The site on this target, an N-acetyltransferase domain-containing protein, posed a mixed chemical problem. Aromatic and aliphatic side chains lay among charged groups and exposed backbone, so a binder had to cover greasy surface without leaving polar atoms unpartnered. Every structure and binding outcome here was computed, and none was measured.

Target sequence: MSTSPIIQTVTAADIPEVLRFVLHARAELFPTLGATGMPADLARFEAVYLQGDGRFLIARDEGQIVAAMGYLPYDMRFPQLNYQGRKTVEVVRLFVAPAFRRFGLAGQLYRALEAMAKADRVEVMYLHTHPFLPGAIEFWVRQGFEVVDVEADPVWRTTHMHRAL

Starting minibinder, 76 residues: SGEFYVYMSEEDFKESAKVHLAELREMYKKGKLNKKNLIKIYDSLKNPAGRLAFEVGLKEFLVENGLTLEEVLKMK

This is the structural model for those sequences.
């Protein structure tokens, strides 16, 4: 009778299905990019998220992937941010299928992912988002993130957020 | 409707804008840049991020060709 999605880690056997889910979400956002030119973390999914220091969670409903979220080591690419000496991860690849967005699933995924980060002795969780993504900044504030920088770029207004653990 | 919970990389956004710019250049070269075709592209883009990437590409196209949007919307 339960129809609640089940949050779980990704096994090697799951990887092709997880990639299809995440790449589909990316292509819906930017149709021009299609499936070719796969981002580096996705091209090396097992190495980054299973064997390395990244972690990745999915949610399944009746056997189907309906949500995803992961983290990987933050690469220090934004020079205005300084986390030197602190173990820092970047939250990436959040997608929740539209039919599941009203049930708190993104928050549940984040809390499970945060528990993994704490077990890994992560000190800072970092992410970036944008004000034109409806509800995104508010969601992360509810998870305990704070805005630490907003880039002056008048279009993207890349909004850098973090949370000390 | 529900909140939009999707990861978006800045690299993907910038790359999408570049692809749209190249698309607009090709349409212009072939005489296919007009209101009908711009609306067709815009309507095919289902989310705000994709539409914004198109708008960035279009703005850059207009600047590099010395055109206004109004001028393009009048093209045959």
């Amino acid at each position: 009778m339960s129809t609640s999605p089940i949050i779980q880690t990704v096994t090697a056997a799951d990887i092709p299905e997880v990639l299809r889910f995440v790449l589909h979400a990316r292509a819906e956002l930017f149709p021009t990019l299609g499936a070719t030119g796969m981002p580096a973390d996705l091209a090396r999914f097992e190495a980054v998220y299973l064997q390395g220091d990244g972690r990745f969670l999915i949610a399944r409903d009746e056997g189907q992937i309906v949500a995803a979220m992961g983290y990987l080591p933050y690469d220090m690419r934004f020079p205005q941010l300084n986390y030197q000496g602190r173990k820092t991860v970047e939250v990436v690849r959040l997608f929740v299928a539209p039919a599941f967005r009203r049930f708190g699933l993104a928050g549940q995924l984040y809390r499970a992912l945060e528990a993994m980060a704490k077990a890994d002795r992560v000190e800072v969780m970092y992410l970036h988002t944008h004000p034109f993504l409806p509800g995104a900044i508010e969601f992360w504030v509810r998870q305990g993130f704070e805005v630490v920088d907003v880039e002056a770029d008048p279009v993207w207004r890349t909004t850098h957020m973090h949370r000390a653990l | 409707s529900g909140e939009f919970y999707v990861y978006m990389s800045e690299e993907d956004f910038k790359e999408s804008a570049k692809v749209h710019l190249a698309e607009l250049r090709e349409m212009y070269k072939k005489g296919k840049l007009n209101k009908k075709n711009l609306i067709k592209i815009y309507d095919s883009l289902k989310n705000p991020a994709g539409r914004l990437a198109f708008e960035v590409g279009l703005k850059e196209f207009l600047v590099e060709n010395g055109l206004t949007l109004e001028e393009v919307l009048k093209m045959k």

Each mutant was built from, and compared with, the best design so far, called the template. The starting binder filled that role first.

## Mutant 1: S16N and L52K

Binder Ser16, in helix 1, lay against target Phe30 and hydrogen-bonded to Thr32, while binder Leu52, in helix 3, touched target Phe132 and Val155. For the S16N/L52K mutant, the predicted affinity declined. No reliable binding geometry emerged. Crowding at 16 or a charge against nonpolar surface at 52 could have been responsible.

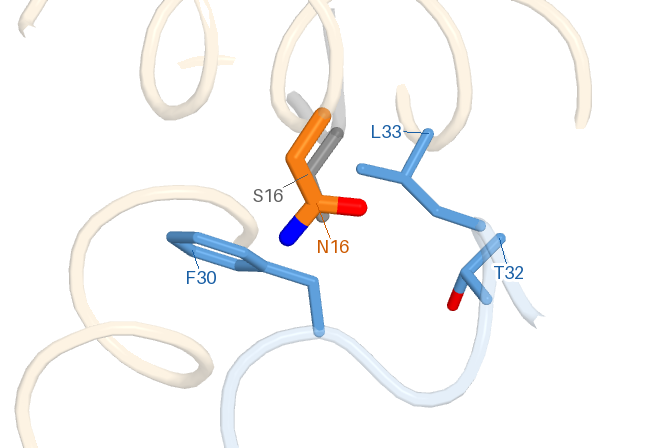
S16N with target Phe30, Thr32 and Leu33; the old side chain is gray, the new one orange and the target's residues blue. The close-ups each come from a single predicted structure, whose polar contacts are dashed; the description keeps to bonds found in a majority of the models.

## Mutant 2: G50N

Binder Gly50, in helix 3, made a backbone hydrogen bond with target Leu29. The computed verdict on G50N was an impaired binder, whose placement was uncertain. Glycine lets backbones approach closely, and an added side chain probably obstructed that approach.

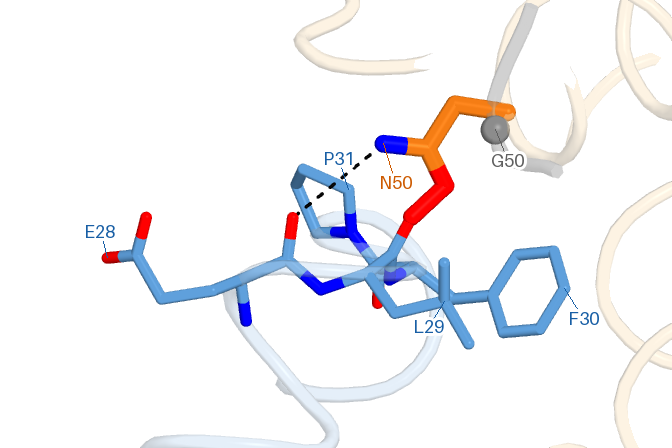
G50N with target Glu28, Leu29, Phe30 and Pro31.

## Mutant 3: E10R and S16G

Binder Glu10, in helix 1, sat near the like charge of target Glu151, and binder Ser16 contacted target Phe30 and Thr32. The E10R/S16G mutant roughly kept its predicted affinity, and the template stayed. Arg10 formed a salt bridge with target Glu151 and a backbone hydrogen bond with His128, but Gly16 only grazed target Phe30, and binder Met8 and Asp12 lost some packing. Gains and losses may have cancelled.

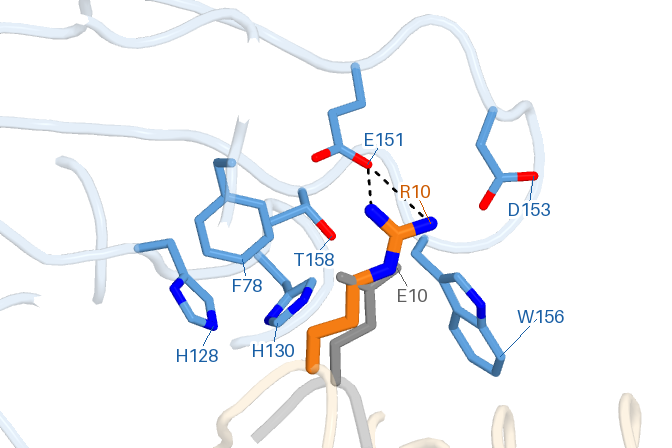
E10R with target His128, His130 and Glu151.

## Mutant 4: S16F and V56Y

These mutations put rings in place of binder Ser16, beside target Phe30 and Thr32, and helix 3's Val56, against target Val155. With both engineered in, the target was predicted to find a looser partner. The complex could not be modelled with confidence; either ring may have been too bulky.

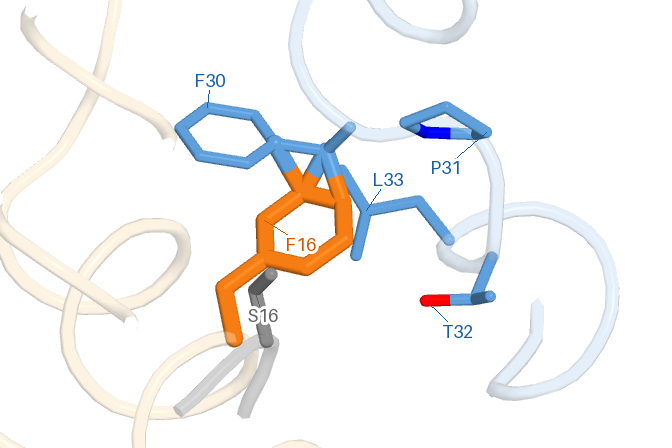
S16F with target Phe30, Pro31, Thr32 and Leu33.

## Mutant 5: N47Q and V56E

Binder Asn47, in a loop, hydrogen-bonded to the backbone of target Glu28 and Leu29, and binder Val56 rested on target Val155. For N47Q/V56E, the predicted affinity declined sharply, and no dependable pose was found. A longer amide might have overshot its partners, or a carboxylate might have suited the nonpolar valine poorly.

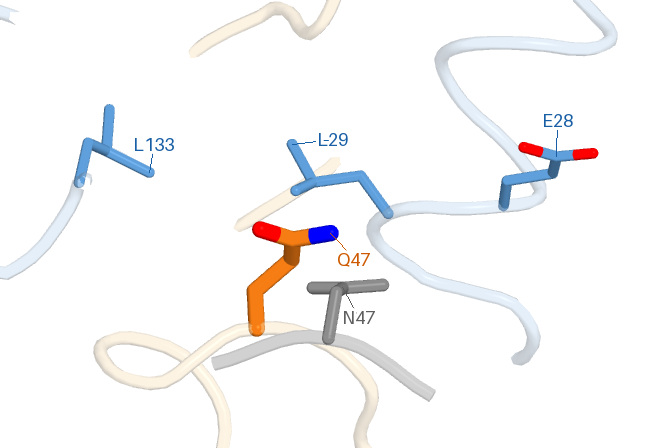
N47Q, laid onto the earlier design's pose, with target Glu28, Leu29 and Leu133.

## Mutant 6: K14R

Binder Lys14, in helix 1, lay against target Trp156. The computed verdict on K14R was a greatly improved binder, which became the template. Arg14 kept the tryptophan contact and added a hydrogen bond to target His130, probably because its flat guanidinium offered more reach and more donors. The pose also shifted, bringing Tyr5 of the binder's N-terminal loop onto target Leu133 and Pro134, and binder Val6 onto target Phe139.

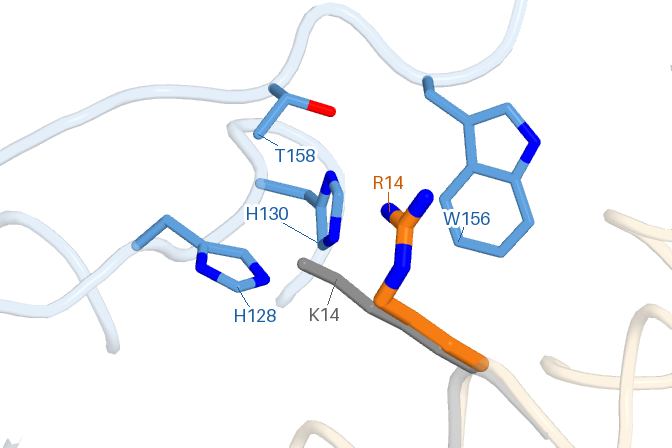
K14R with target His128, His130, Trp156 and Thr158.

## Mutant 7: A17Q and H20W

In helix 1, binder Ala17 touched target Trp156, and binder His20 touched target Thr32. The A17Q/H20W mutant lost much of its predicted affinity. Trp20 still met the threonine, but Gln17 hardly reached the tryptophan, and binder Tyr5 and Val6 left their recently acquired partners. Extra bulk at either position may have displaced the helix.

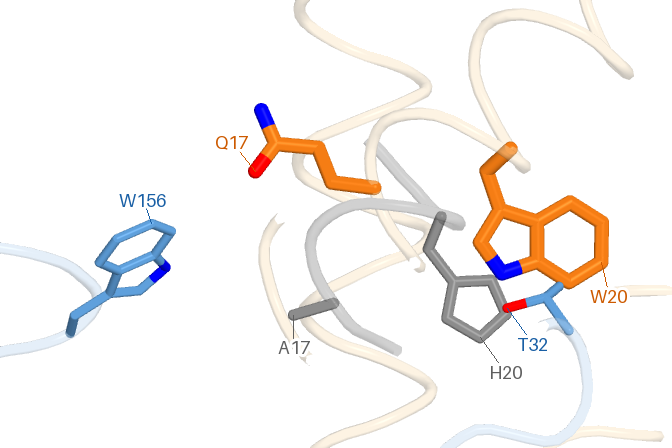
H20W and A17Q with target Thr32 and Trp156.

## Mutant 8: E3S and R14K

Binder Glu3, in the N-terminal loop, only brushed target Pro134 and Gly135, whereas binder Arg14 engaged target His130 and Trp156. Given E3S and R14K, the target was predicted to find a far looser partner. The pose moved, Ser3 brushed target Pro98 and Arg101, and Lys14 retained only the tryptophan contact. Since K14R alone had helped so much, its reversal was the likelier cause.

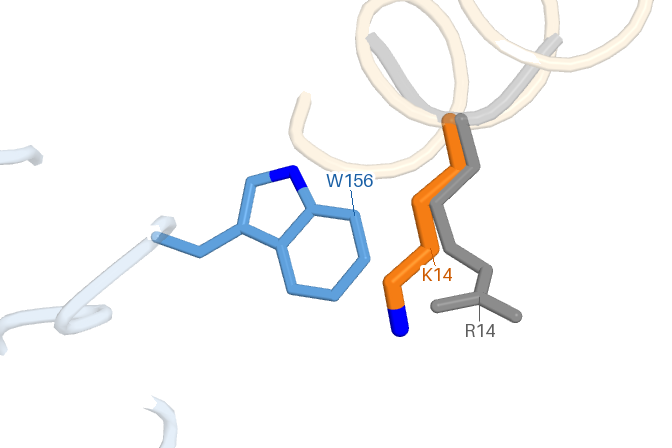
R14K with target Trp156.

## Mutant 9: E60D

Binder Glu60, in helix 3, lay on target Val155 and hydrogen-bonded to Trp156. For E60D, the predicted affinity fell steeply. Asp60 made no lasting target contact, and the binder shifted. With charge unchanged, one missing methylene apparently put the carboxylate out of reach.

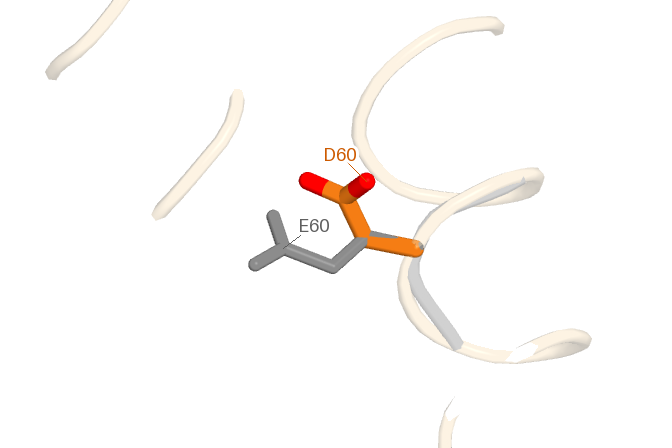
E60D, with no target residue close enough to be drawn.

## Mutant 10: E11Q

Binder Glu11, in helix 1, had no consistent partner on the target. The computed verdict on E11Q was an equivalent binder, and it was not carried forward. Gln11 hydrogen-bonded to target Glu90 and touched Val92. The new bond may merely have replaced one to water.

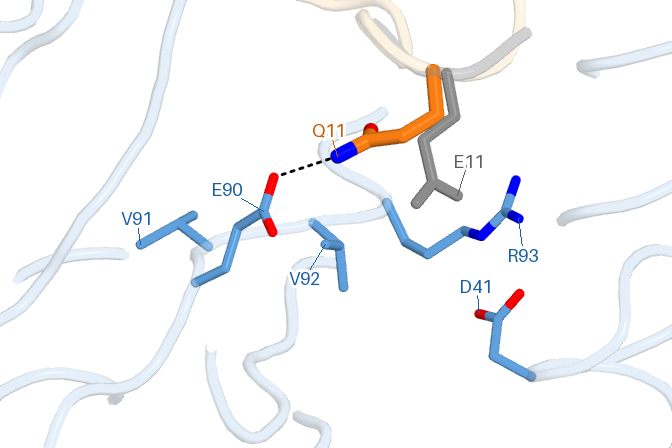
E11Q with target Glu90, Val92 and Arg93.

## Mutant 11: V19Q

Binder Val19, in helix 1, rested against target Thr32. The V19Q mutant lost substantial predicted affinity. Gln19 kept that contact and added a hydrogen bond to the threonine, but the pose changed, separating binder Tyr5 and Val6 from target Pro134 and Phe139. The local contacts did not explain the loss, though the distant rearrangement might have.

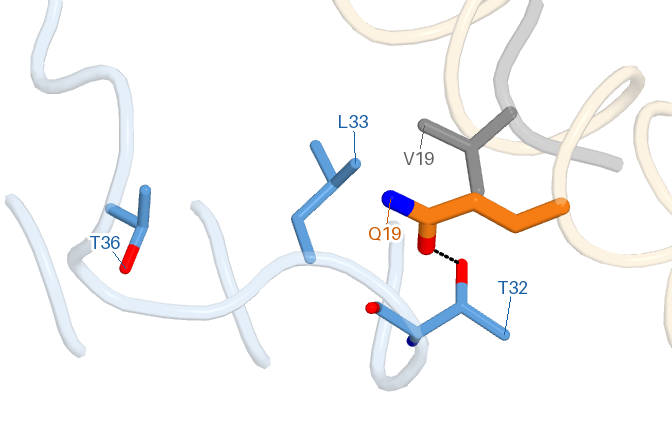
V19Q with target Thr32, Leu33 and Thr36.

## Mutant 12: E3S and E10V

Binder Glu3 skimmed target Pro134 and Gly135, and binder Glu10 now lay on target Thr129. With E3S and E10V, the target was predicted to find a tighter partner, and this mutant became the template. Ser3 remained marginal and Val10 kept the threonine contact, while binder Arg14 gained packing on target His130 and a hydrogen bond to Thr158. Shedding a carboxylate may have helped the arginine settle, but neither mutation was tested alone.

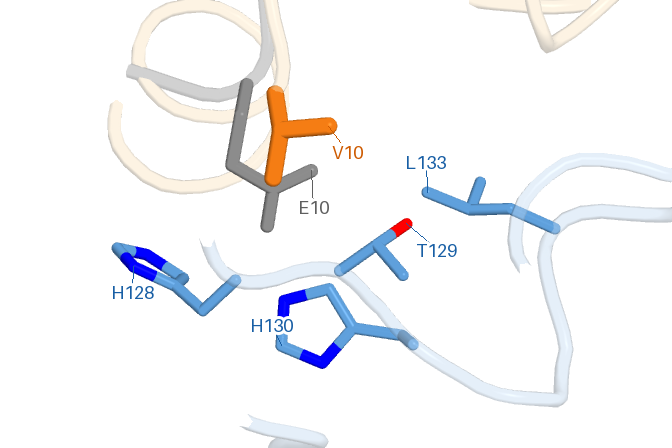
E10V with target His128, Thr129, His130 and Leu133.

## Mutant 13: V10Y and D12N

Binder Val10 touched target Thr129. Binder Asp12, also in helix 1, lay on target Phe30 and Leu33 and formed salt bridges with Arg26 and Arg93. For V10Y/D12N, the predicted affinity held about steady, so the template stood. Tyr10 additionally reached target Leu133, Ala136 and Trp140, but Asn12 exchanged the salt bridges for hydrogen bonds, and binder Arg14 lost its bond to target Thr158. Broader packing perhaps offset weaker polar pairing.

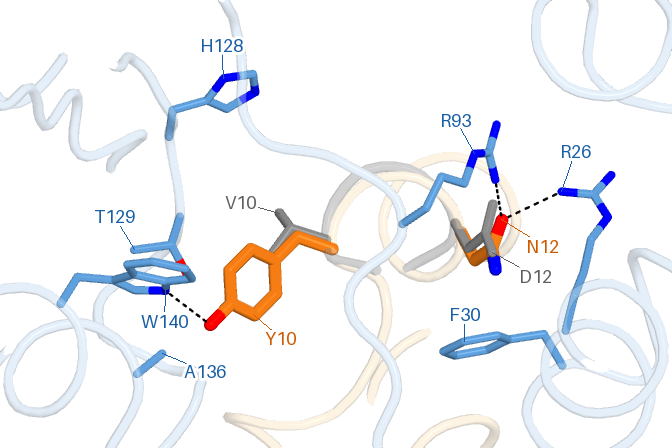
D12N and V10Y with target Arg26, Arg93, Thr129, Ala136 and Trp140.

## Mutant 14: F4R and Y5M

In the binder's N-terminal loop, Phe4 scarcely touched target Arg101, and Tyr5 covered target Leu133 and Pro134. The computed verdict on F4R/Y5M was an improved binder, which became the template. Met5 preserved the packing and added a backbone hydrogen bond with target Pro134, and binder Met8 gained one with target Leu94. Arg4 sat near the like charge of target Arg142, hardly an obvious benefit. The pair probably seated the loop's backbone better.

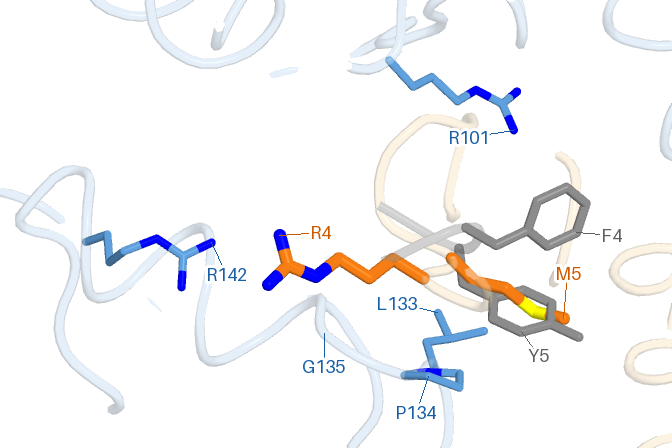
Y5M and F4R with target Arg101, Leu133, Pro134 and Arg142.

## Mutant 15: R4F and K59L

Binder Arg4 lay near target Arg142, and binder Lys59, in helix 3, leaned on target Val155. The R4F/K59L mutant lost predicted affinity. Phe4 met target Arg101 and Leu59 kept the valine contact, but binder Met5 lost its backbone bond to target Pro134. The phenylalanine may have drawn the loop away, although K59L could also have contributed.

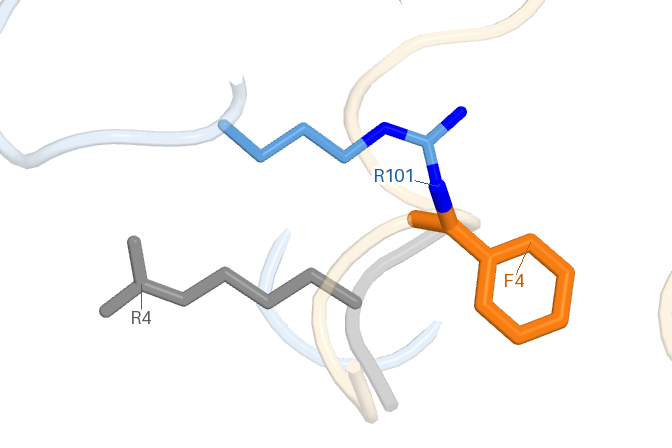
R4F with target Arg101.

## Mutant 16: Y7W and F13I

Binder Tyr7, in the N-terminal loop, bonded backbone to backbone with target Val96 and also touched Arg101 and Ala106. Binder Phe13, in helix 1, nestled among target Phe30, Phe132, Leu133 and Trp156. Given Y7W and F13I, the target was predicted to find a looser partner. Trp7 kept the backbone bond and reached target Leu29 and Phe95, but Ile13 retained only target Phe30, and binder Met8 lost its bond to target Leu94. Underfilling the aromatic cluster was a plausible cause, though it was not isolated.

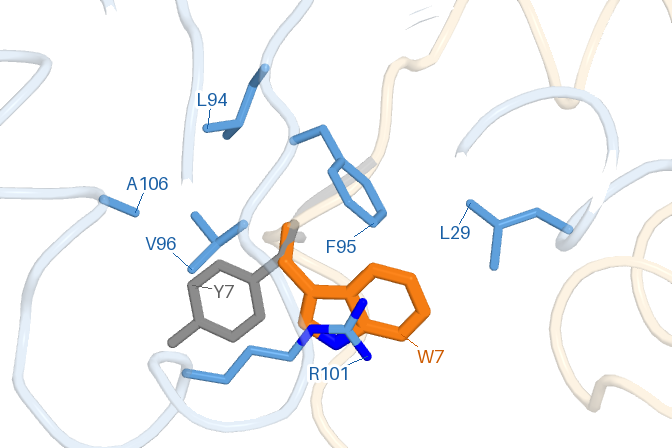
Y7W with target Leu29, Phe95, Val96, Arg101 and Ala106.

## The final design

Mutant 14 was the best overall, carrying E3S, F4R, Y5M, E10V and K14R. It was predicted to bind far better than the starting binder, through a confidently modelled interface.

Final sequence: SGSRMVYMSVEDFRESAKVHLAELREMYKKGKLNKKNLIKIYDSLKNPAGRLAFEVGLKEFLVENGLTLEEVLKMK

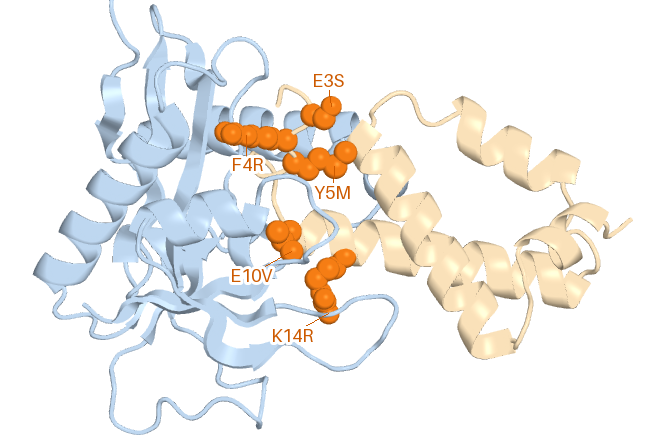
The final complex, with the target pale blue, the binder pale orange and side chains that differ from the start as orange spheres.

## What this target wanted

The predictions most clearly favored long polar side chains around target Trp156: arginine at binder position 14, reaching target His130 and Thr158, and glutamate at binder position 60. They also favored glycine at binder position 50, close to the backbone of target Leu29.

Support was less direct for phenylalanine at binder position 13 in the aromatic cluster, and for an N-terminal loop whose backbone bonded to target Leu94, Val96 and Pro134, with nonpolar side chains at 5 and 6. Binder Asp12 paired with target arginines, though positions 10 to 12 tolerated some variation.

The predictions disfavored shortening binder residues 14 or 60, or putting glutamine at 19. Mutants with added bulk at 16, 17 or 20, or added charge at 52 or 56, also fared worse, though each carried two mutations. An extra hydrogen bond was no guarantee of better predicted binding, particularly when the rest of the interface moved.